# Variants of a minibinder against a Bacillaceae polyketide cyclase family protein

The target was a Bacillaceae protein of the polyketide cyclase / dehydrase and lipid transport family, or possibly one domain of it.

Target sequence: MADFRASVIITEPVDVVFAYFANMSYAPEYMSNVEETEKLTDGPVGVGTKYRELRKVRGKNATAEIEYLAYEKNVAIKRRSNSNGLLVDYDYRFAEIQEGTQVEFEGKVHVKGLMMRLTKRVLVNIIKTEDGDHVQRAKELLESEESSLKINREY

Starting minibinder, 93 residues: DDEARADWLAMLLNLLPDEMLEEYIDQVMAAIDADERYGLTPEQREAVRAILQEMVDFRRRSGGLSYDEEFRELLRLARRVMALLRRAAEENQ

The predicted pose of the binder on its target:
Amino acid sequence: MADFRASVIITEPVDVVFAYFANMSYAPEYMSNVEETEKLTDGPVGVGTKYRELRKVRGKNATAEIEYLAYEKNVAIKRRSNSNGLLVDYDYRFAEIQEGTQVEFEGKVHVKGLMMRLTKRVLVNIIKTEDGDHVQRAKELLESEESSLKINREY
Amino acid sequence: DDEARADWLAMLLNLLPDEMLEEYIDQVMAAIDADERYGLTPEQREAVRAILQEMVDFRRRSGGLSYDEEFRELLRLARRVMALLRRAAEENQ
């Protein structure tokens, strides 16, 4: 079951919207806590693609490794973030609709150990505050004329 | 198992904002109390709580350290908590 969800409709073609989410070089634009990303694997984005992500946590820089676990062009992306053993899954689904593109997002925080159930809620709330609005921010940026014209579909 | 729990304790504290640090201690103590393995005596409970307080106190003073430097020190302290819990489980069973 997802720990946090978002759904937006973006008035742009599905290939533009998908490319924006699939190419993690754009993540710093819509994820306010992400400073930089660096692609670690060669070749086009797909299952097994990895990025290094530099985030701010309490004003300090922390790194995470991101791995693509599922990828279907213009349909679905699943990525797993690993920061010192904290695993968060980011799951995106895309649908072409009359108004543009519908984006469905689900986030899941993985915890290990039985005793951590009580503390999971606090952790989920922290991550939700940091990441919960990113699809809405992506919508706002992509619906700006300047941003949608710059999306690199070769990634 | 004990290493995974130590990692989790340190990681959680390292992510928490300052206003949640006192709640951290209460939440961790509640989780320990709910685990039937330990059966802490009052003295053992105070000893565990004291190390958790050291972790929170460190976190309040660690503003000049990198995130990873904070994690490593918190992990060292969390391992002391797990050592106390392991010792309590052996003594109280």
């Amino acid at each position: 079951m997802a720990d946090f969800r978002a759904s937006v409709i973006i008035t742009e073609p599905v290939d533009v919207v998908f490319a924006y989410f699939a190419n993690m070089s754009y993540a710093p634009e819509y994820m306010s806590n992400v400073e930089e990303t660096e692609k670690l694997t060669d070749g086009p984005v797909g299952v097994g693609t990895k990025y290094r992500e530099l985030r701010k946590v309490r004003g300090k820089n922390a790194t995470a490794e991101i791995e693509y676990l599922a990828y279907e062009k213009n349909v679905a992306i699943k990525r797993r973030s690993n920061s010192n053993g904290l695993l968060v899954d980011y799951d995106y689904r895309f649908a072409e609709i009359q108004e543009g593109t519908q984006v469905e997002f689900e986030g899941k925080v993985h915890v290990k150990g039985l005793m951590m159930r009580l503390t999971k809620r606090v952790l989920v709330n922290i991550i939700k505050t940091e990441d919960g609005d990113h699809v809405q921010r992506a919508k706002e940026l992509l619906e700006s004329e300047e941003s949608s014209l710059k999306i690199n579909r070769e990634y | 198992d004990d290493e995974a729990r130590a990692d989790w304790l340190a990681m959680l504290l390292n992510l928490l904002p300052d206003e949640m640090l006192e709640e951290y201690i209460d939440q961790v103590m509640a989780a320990i109390d709910a685990d039937e393995r330990y059966g802490l005596t009052p003295e053992q409970r105070e000893a565990v709580r004291a190390i958790l307080q050291e972790m929170v106190d460190f976190r309040r003073r660690s503003g000049g350290l990198s995130y990873d430097e904070e994690f490593r020190e918190l992990l060292r302290l969390a391992r002391r908590v797990m050592a106390l819990l392991r010792r309590a489980a052996e003594e109280n069973q």

The site had two parts. Target helices presented a largely hydrophobic surface, including Met115, Met116, Thr119, Val122, Leu123 and Ile126. Nearby strands and loops mixed nonpolar Val57, Ala62 and Leu86 with polar Asn84 and positively charged Arg58 and Lys60. All structures and binding effects described here were computed, and none was measured in a laboratory.

## E70D

With E70D, in binder helix 4, predicted affinity was far lower than for the starting design. Glu70 had formed salt bridges with target Arg58 and Lys60. Aspartate keeps the charge but is one methylene shorter, so reach may have mattered, although the variant could not be placed reliably on the target.

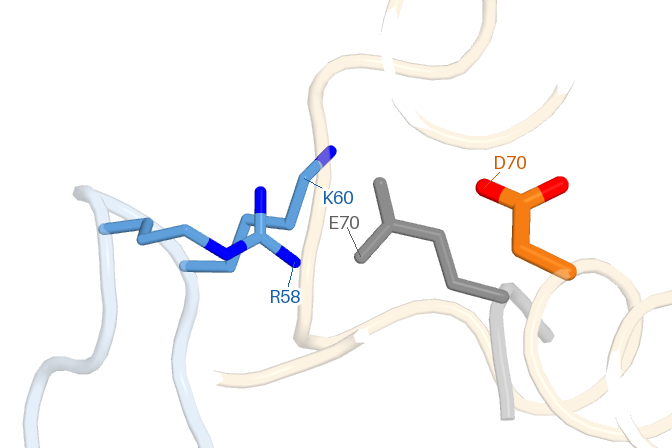
E70D laid onto the earlier design's pose, with the old side chain gray, the new one orange, and target Arg58 and Lys60 blue. Throughout, dashed lines are the polar contacts of just the one model drawn; the discussion ignores those that don't recur across predictions.

## S66D

The loop mutation S66D reduced predicted binding relative to the start. Binder Ser66 had only grazed target Lys60. A carboxylate near lysine might seem attractive, but the variant's pose was uncertain, and the contacts did not explain the loss.

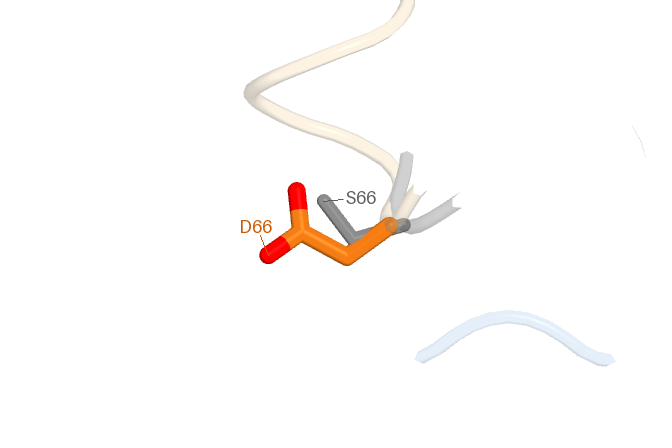
S66D, with no target residue close enough to be drawn.

## R59F

Computed binding went down sharply with R59F in helix 3. Binder Arg59 had rested against target Arg58 despite their like charges. Phenylalanine removed that possible repulsion, yet no dependable pose emerged. A rigid, nonpolar ring may have suited this charged neighborhood poorly.

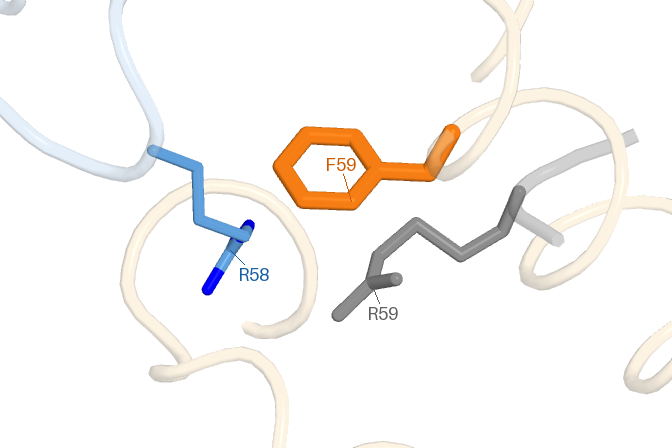
R59F beside target Arg58.

## Y67E

Y67E, in helix 4, made the modelled interaction much weaker. Binder Tyr67 had covered target Val57 and Ala62. The new contacts were uncertain, but a carboxylate was probably a poor partner for those nonpolar side chains.

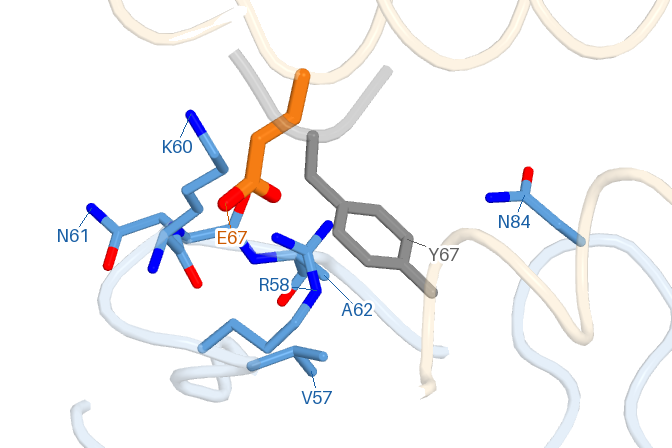
Y67E laid onto the earlier design's pose, near target Val57, Lys60 and Ala62.

## L15F, D68A and E70A

Combining L15F in helix 1 with D68A and E70A in helix 4 gave a variant far inferior to the start by the score. Binder Leu15 had touched target Val57, while binder Asp68 had scarcely reached target Asn84. Losing the Glu70 salt bridges was a plausible cause, but without a trustworthy pose or separate variants, no mutation could be singled out.

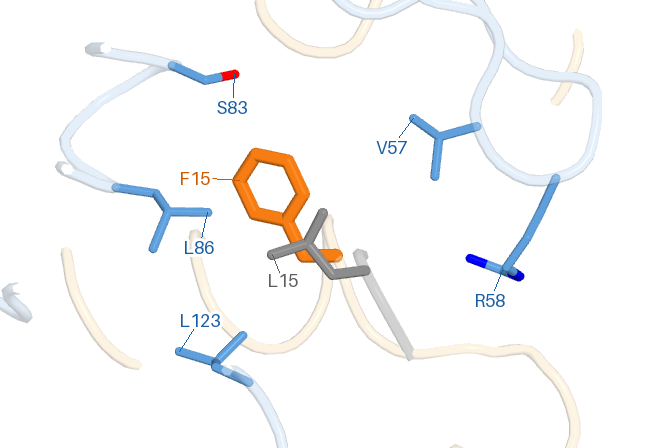
L15F among target Val57, Arg58, Ser83, Leu86 and Leu123.

## R59M

Predicted affinity was lower with R59M, so the start remained the best design so far. Methionine is long and flexible like arginine, but whether it still lay against target Arg58 was unresolved. As with phenylalanine, removing the like charge did not help, suggesting that arginine's polar end contributed something the contacts did not show.

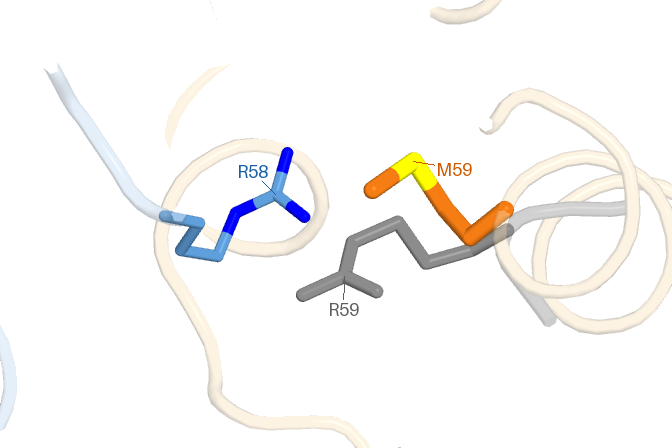
R59M beside target Arg58.

## L16A, S66E and E70N

Together, the loop mutations L16A and S66E and the helix 4 mutation E70N weakened the modelled interaction. Alanine shortened a side chain that had met target Ile126, glutamate added charge near target Lys60, and asparagine removed the charge behind the salt bridges. Any of these could have contributed, and the complex had no reliable geometry.

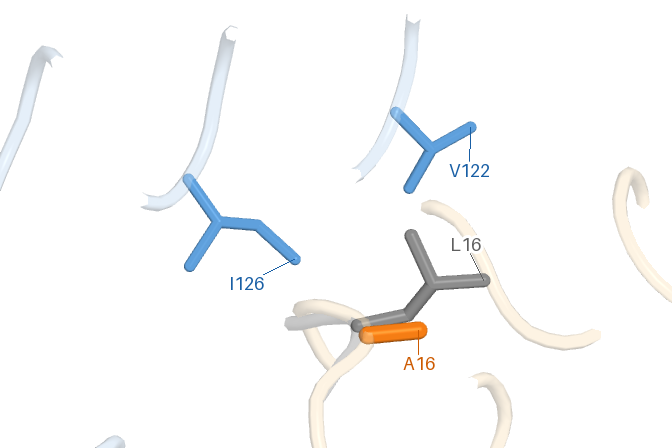
L16A near target Val122 and Ile126.

## R5V

With R5V in helix 1, predicted binding was greatly improved. Both Arg5 and Val5 lay against target Met115, but valine offered a compact, uncharged surface that probably suited methionine better. Elsewhere, binder Trp8 gained contact with target Val109, binder Val28 with target Met115, and binder Tyr67 with target Lys60, suggesting a better overall fit. This variant became the best design so far.

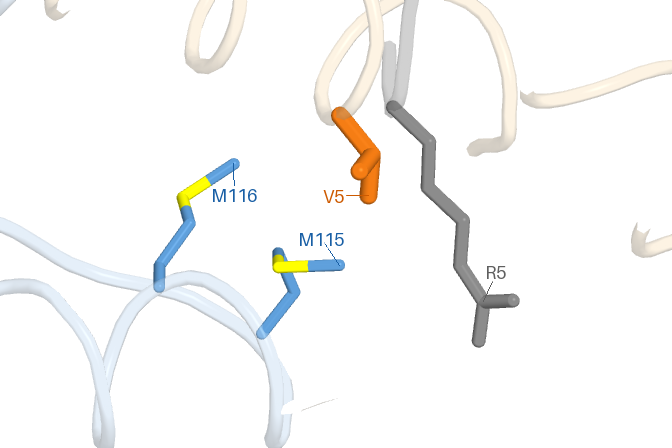
R5V beside target Met115 and Met116.

## V28M

Added to the R5V design, V28M in helix 2 left predicted binding essentially unchanged. The side chain traded target Met115 for Thr119, while binder Leu9 and Gln27 lost their respective contacts with target Met115 and Val122. Gains and losses may have balanced, and Val28 was kept.

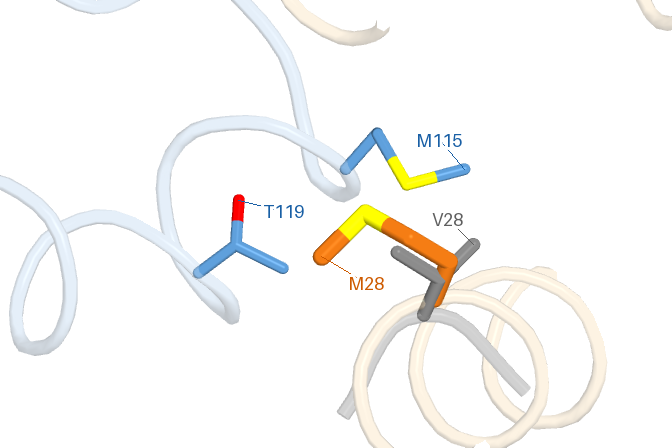
V28M with target Met115 and Thr119.

## W8I

The helix 1 mutation W8I sent computed binding far below that of the R5V design. Binder Trp8 had spanned target Val109, Val111, Met116 and Leu123 and hydrogen-bonded to Thr119. Of these, isoleucine retained only Met116. Its smaller side chain can neither cover an indole's area nor donate a hydrogen bond, which likely explained the drop.

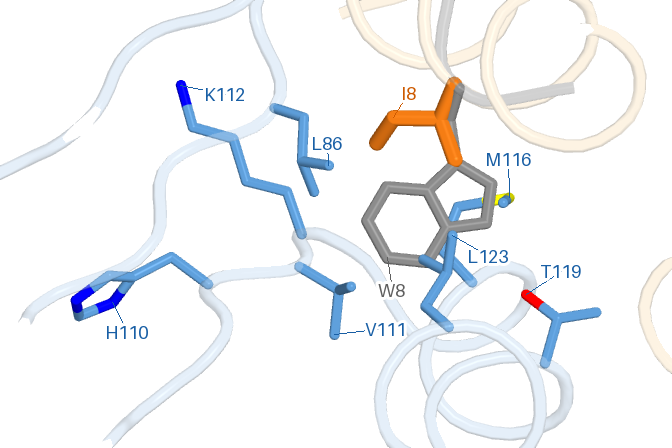
W8I among target Leu86, Val111, Met116, Thr119 and Leu123.

## M11N

M11N, also in helix 1, raised predicted affinity above that of the R5V design. Binder Met11 had contacted target Leu86 and Leu123. Asparagine stayed against Leu86 and hydrogen-bonded to the backbone of target Asn84, while binder Leu15 picked up Leu123. A short amide apparently suited this boundary between a loop and a hydrophobic patch. M11N was carried forward with R5V.

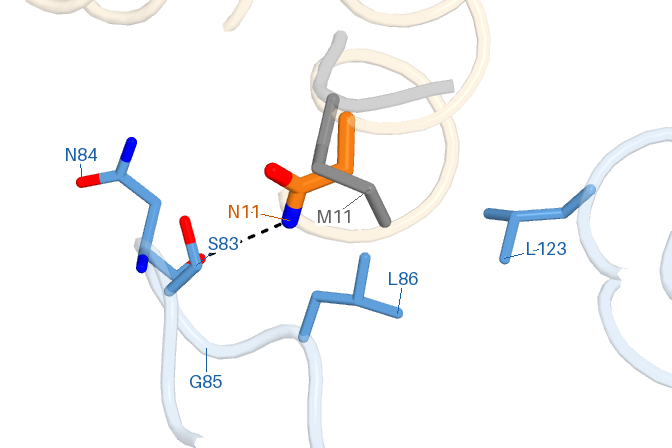
M11N near target Asn84, Leu86 and Leu123.

## I32L, L65Y and Y67I

The variant with I32L, L65Y and Y67I was inferior by the score to the best design so far. In binder helix 2, Leu32 still met target Met115, and loop residue Tyr65 preserved the backbone hydrogen bond to target Lys60. Binder Ile67 kept target Val57 and Ala62 and added Lys60 and Asn61, including a backbone hydrogen bond with the latter. However, binder Asn11 lost target Leu86, and binder Val28 lost target Met115. Those losses may have outweighed the gains, and the mutations were dropped.

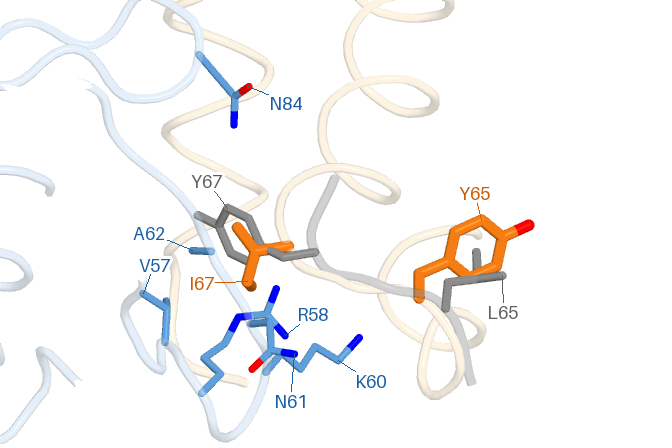
Y67I and L65Y near target Val57, Lys60, Asn61 and Ala62.

## Q27I, I32V and D68S

The modelled interaction got stronger when Q27I, I32V and D68S joined R5V and M11N. In helix 2, Ile27 kept glutamine's contact with target Val122 and added Thr119, plausibly a better match for that mostly nonpolar surface. Binder Val32 now only skimmed target Met115, and binder Ser68 had no consistent target partner. No variant isolated the cause, and all three mutations were carried forward.

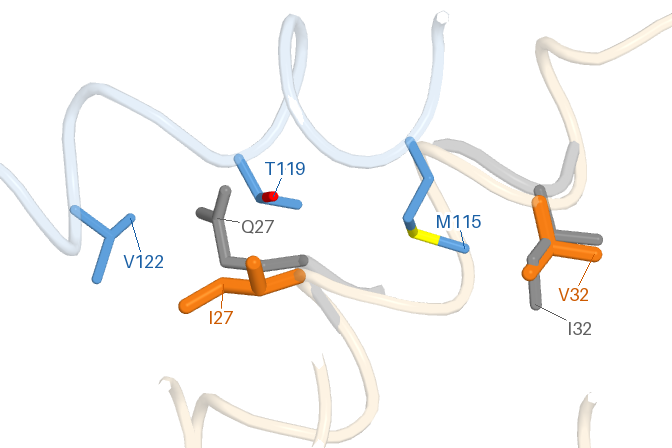
Q27I and I32V with target Met115, Thr119 and Val122.

## L12G, L16F and R59E

Against that updated design, L12G, L16F and R59E greatly reduced predicted binding. Binder Leu12 had lain against target Val122 and Leu123, Leu16 against target Ile126, and Arg59 against target Arg58. Glycine removes a side chain and tends to destabilize helices, phenylalanine adds bulk, and glutamate reverses the charge. With no credible placement of the binder, their contributions remained unclear, and none was kept.

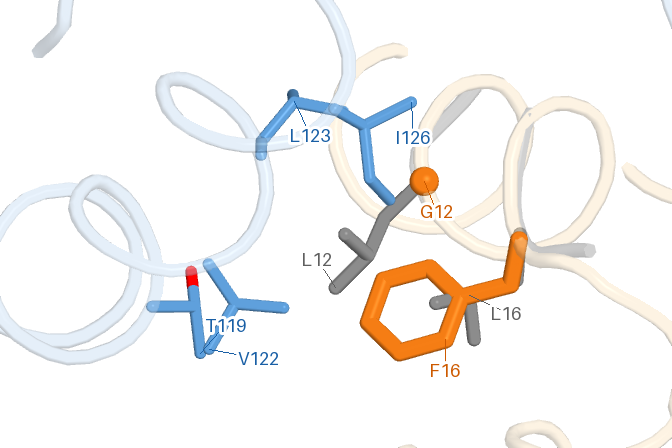
L16F and L12G near target Thr119, Val122, Leu123 and Ile126.

## W8M, A31V and E70Q

Computed binding went down steeply with W8M, A31V and E70Q. Binder Met8 retained target Val111, Met116 and Leu123 but lost Leu86, Val109, Lys120 and the Thr119 hydrogen bond. Binder Gln70 hydrogen-bonded to target Arg58 but formed no salt bridges, while binder Val31 kept alanine's contacts with target Met115 and Leu118. The earlier single mutations made positions 8 and 70 the likelier causes.

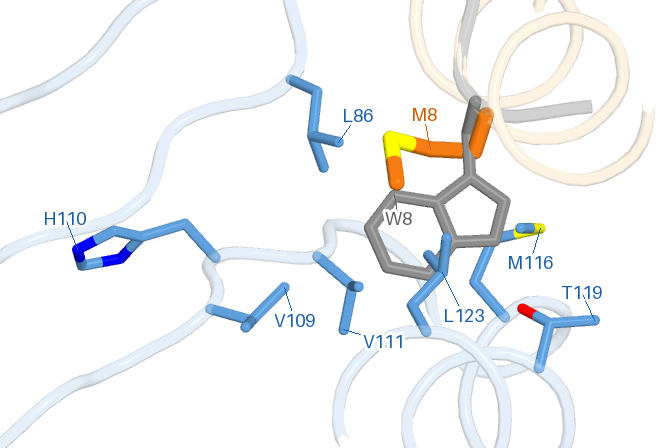
W8M among target Leu86, Val109, Val111, Met116, Thr119 and Leu123.

## The final design and what the target wants

The best design overall carried R5V, M11N, Q27I, I32V and D68S. Its predicted affinity was far higher than the start's, and its interface was modelled with confidence.

Final sequence: DDEAVADWLANLLNLLPDEMLEEYIDIVMAAVDADERYGLTPEQREAVRAILQEMVDFRRRSGGLSYSEEFRELLRLARRVMALLRRAAEENQ

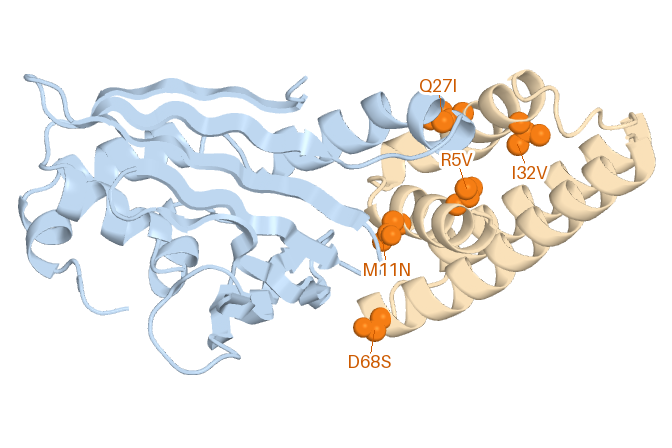
The whole final complex, with the target pale blue, the binder pale orange, and side chains that differ from the start as orange spheres.

Against the target's hydrophobic surface, the predictions favored a broad aromatic hydrogen-bond donor at binder position 8, namely tryptophan, and a compact nonpolar residue at position 5. Binder Leu12, Leu15, Leu16 and Ile27 extended that packing, though these positions were varied only in combinations. At position 11, the predictions preferred a small amide able to reach the backbone of target Asn84.

Around target Arg58 and Lys60, they favored glutamate's charge and length at binder position 70, arginine at 59, and tyrosine at 67 over the neighboring nonpolar patch. They argued against shrinking Trp8, shortening Glu70, making position 59 hydrophobic, or placing acids at 66 or 67 merely because the target was positively charged nearby.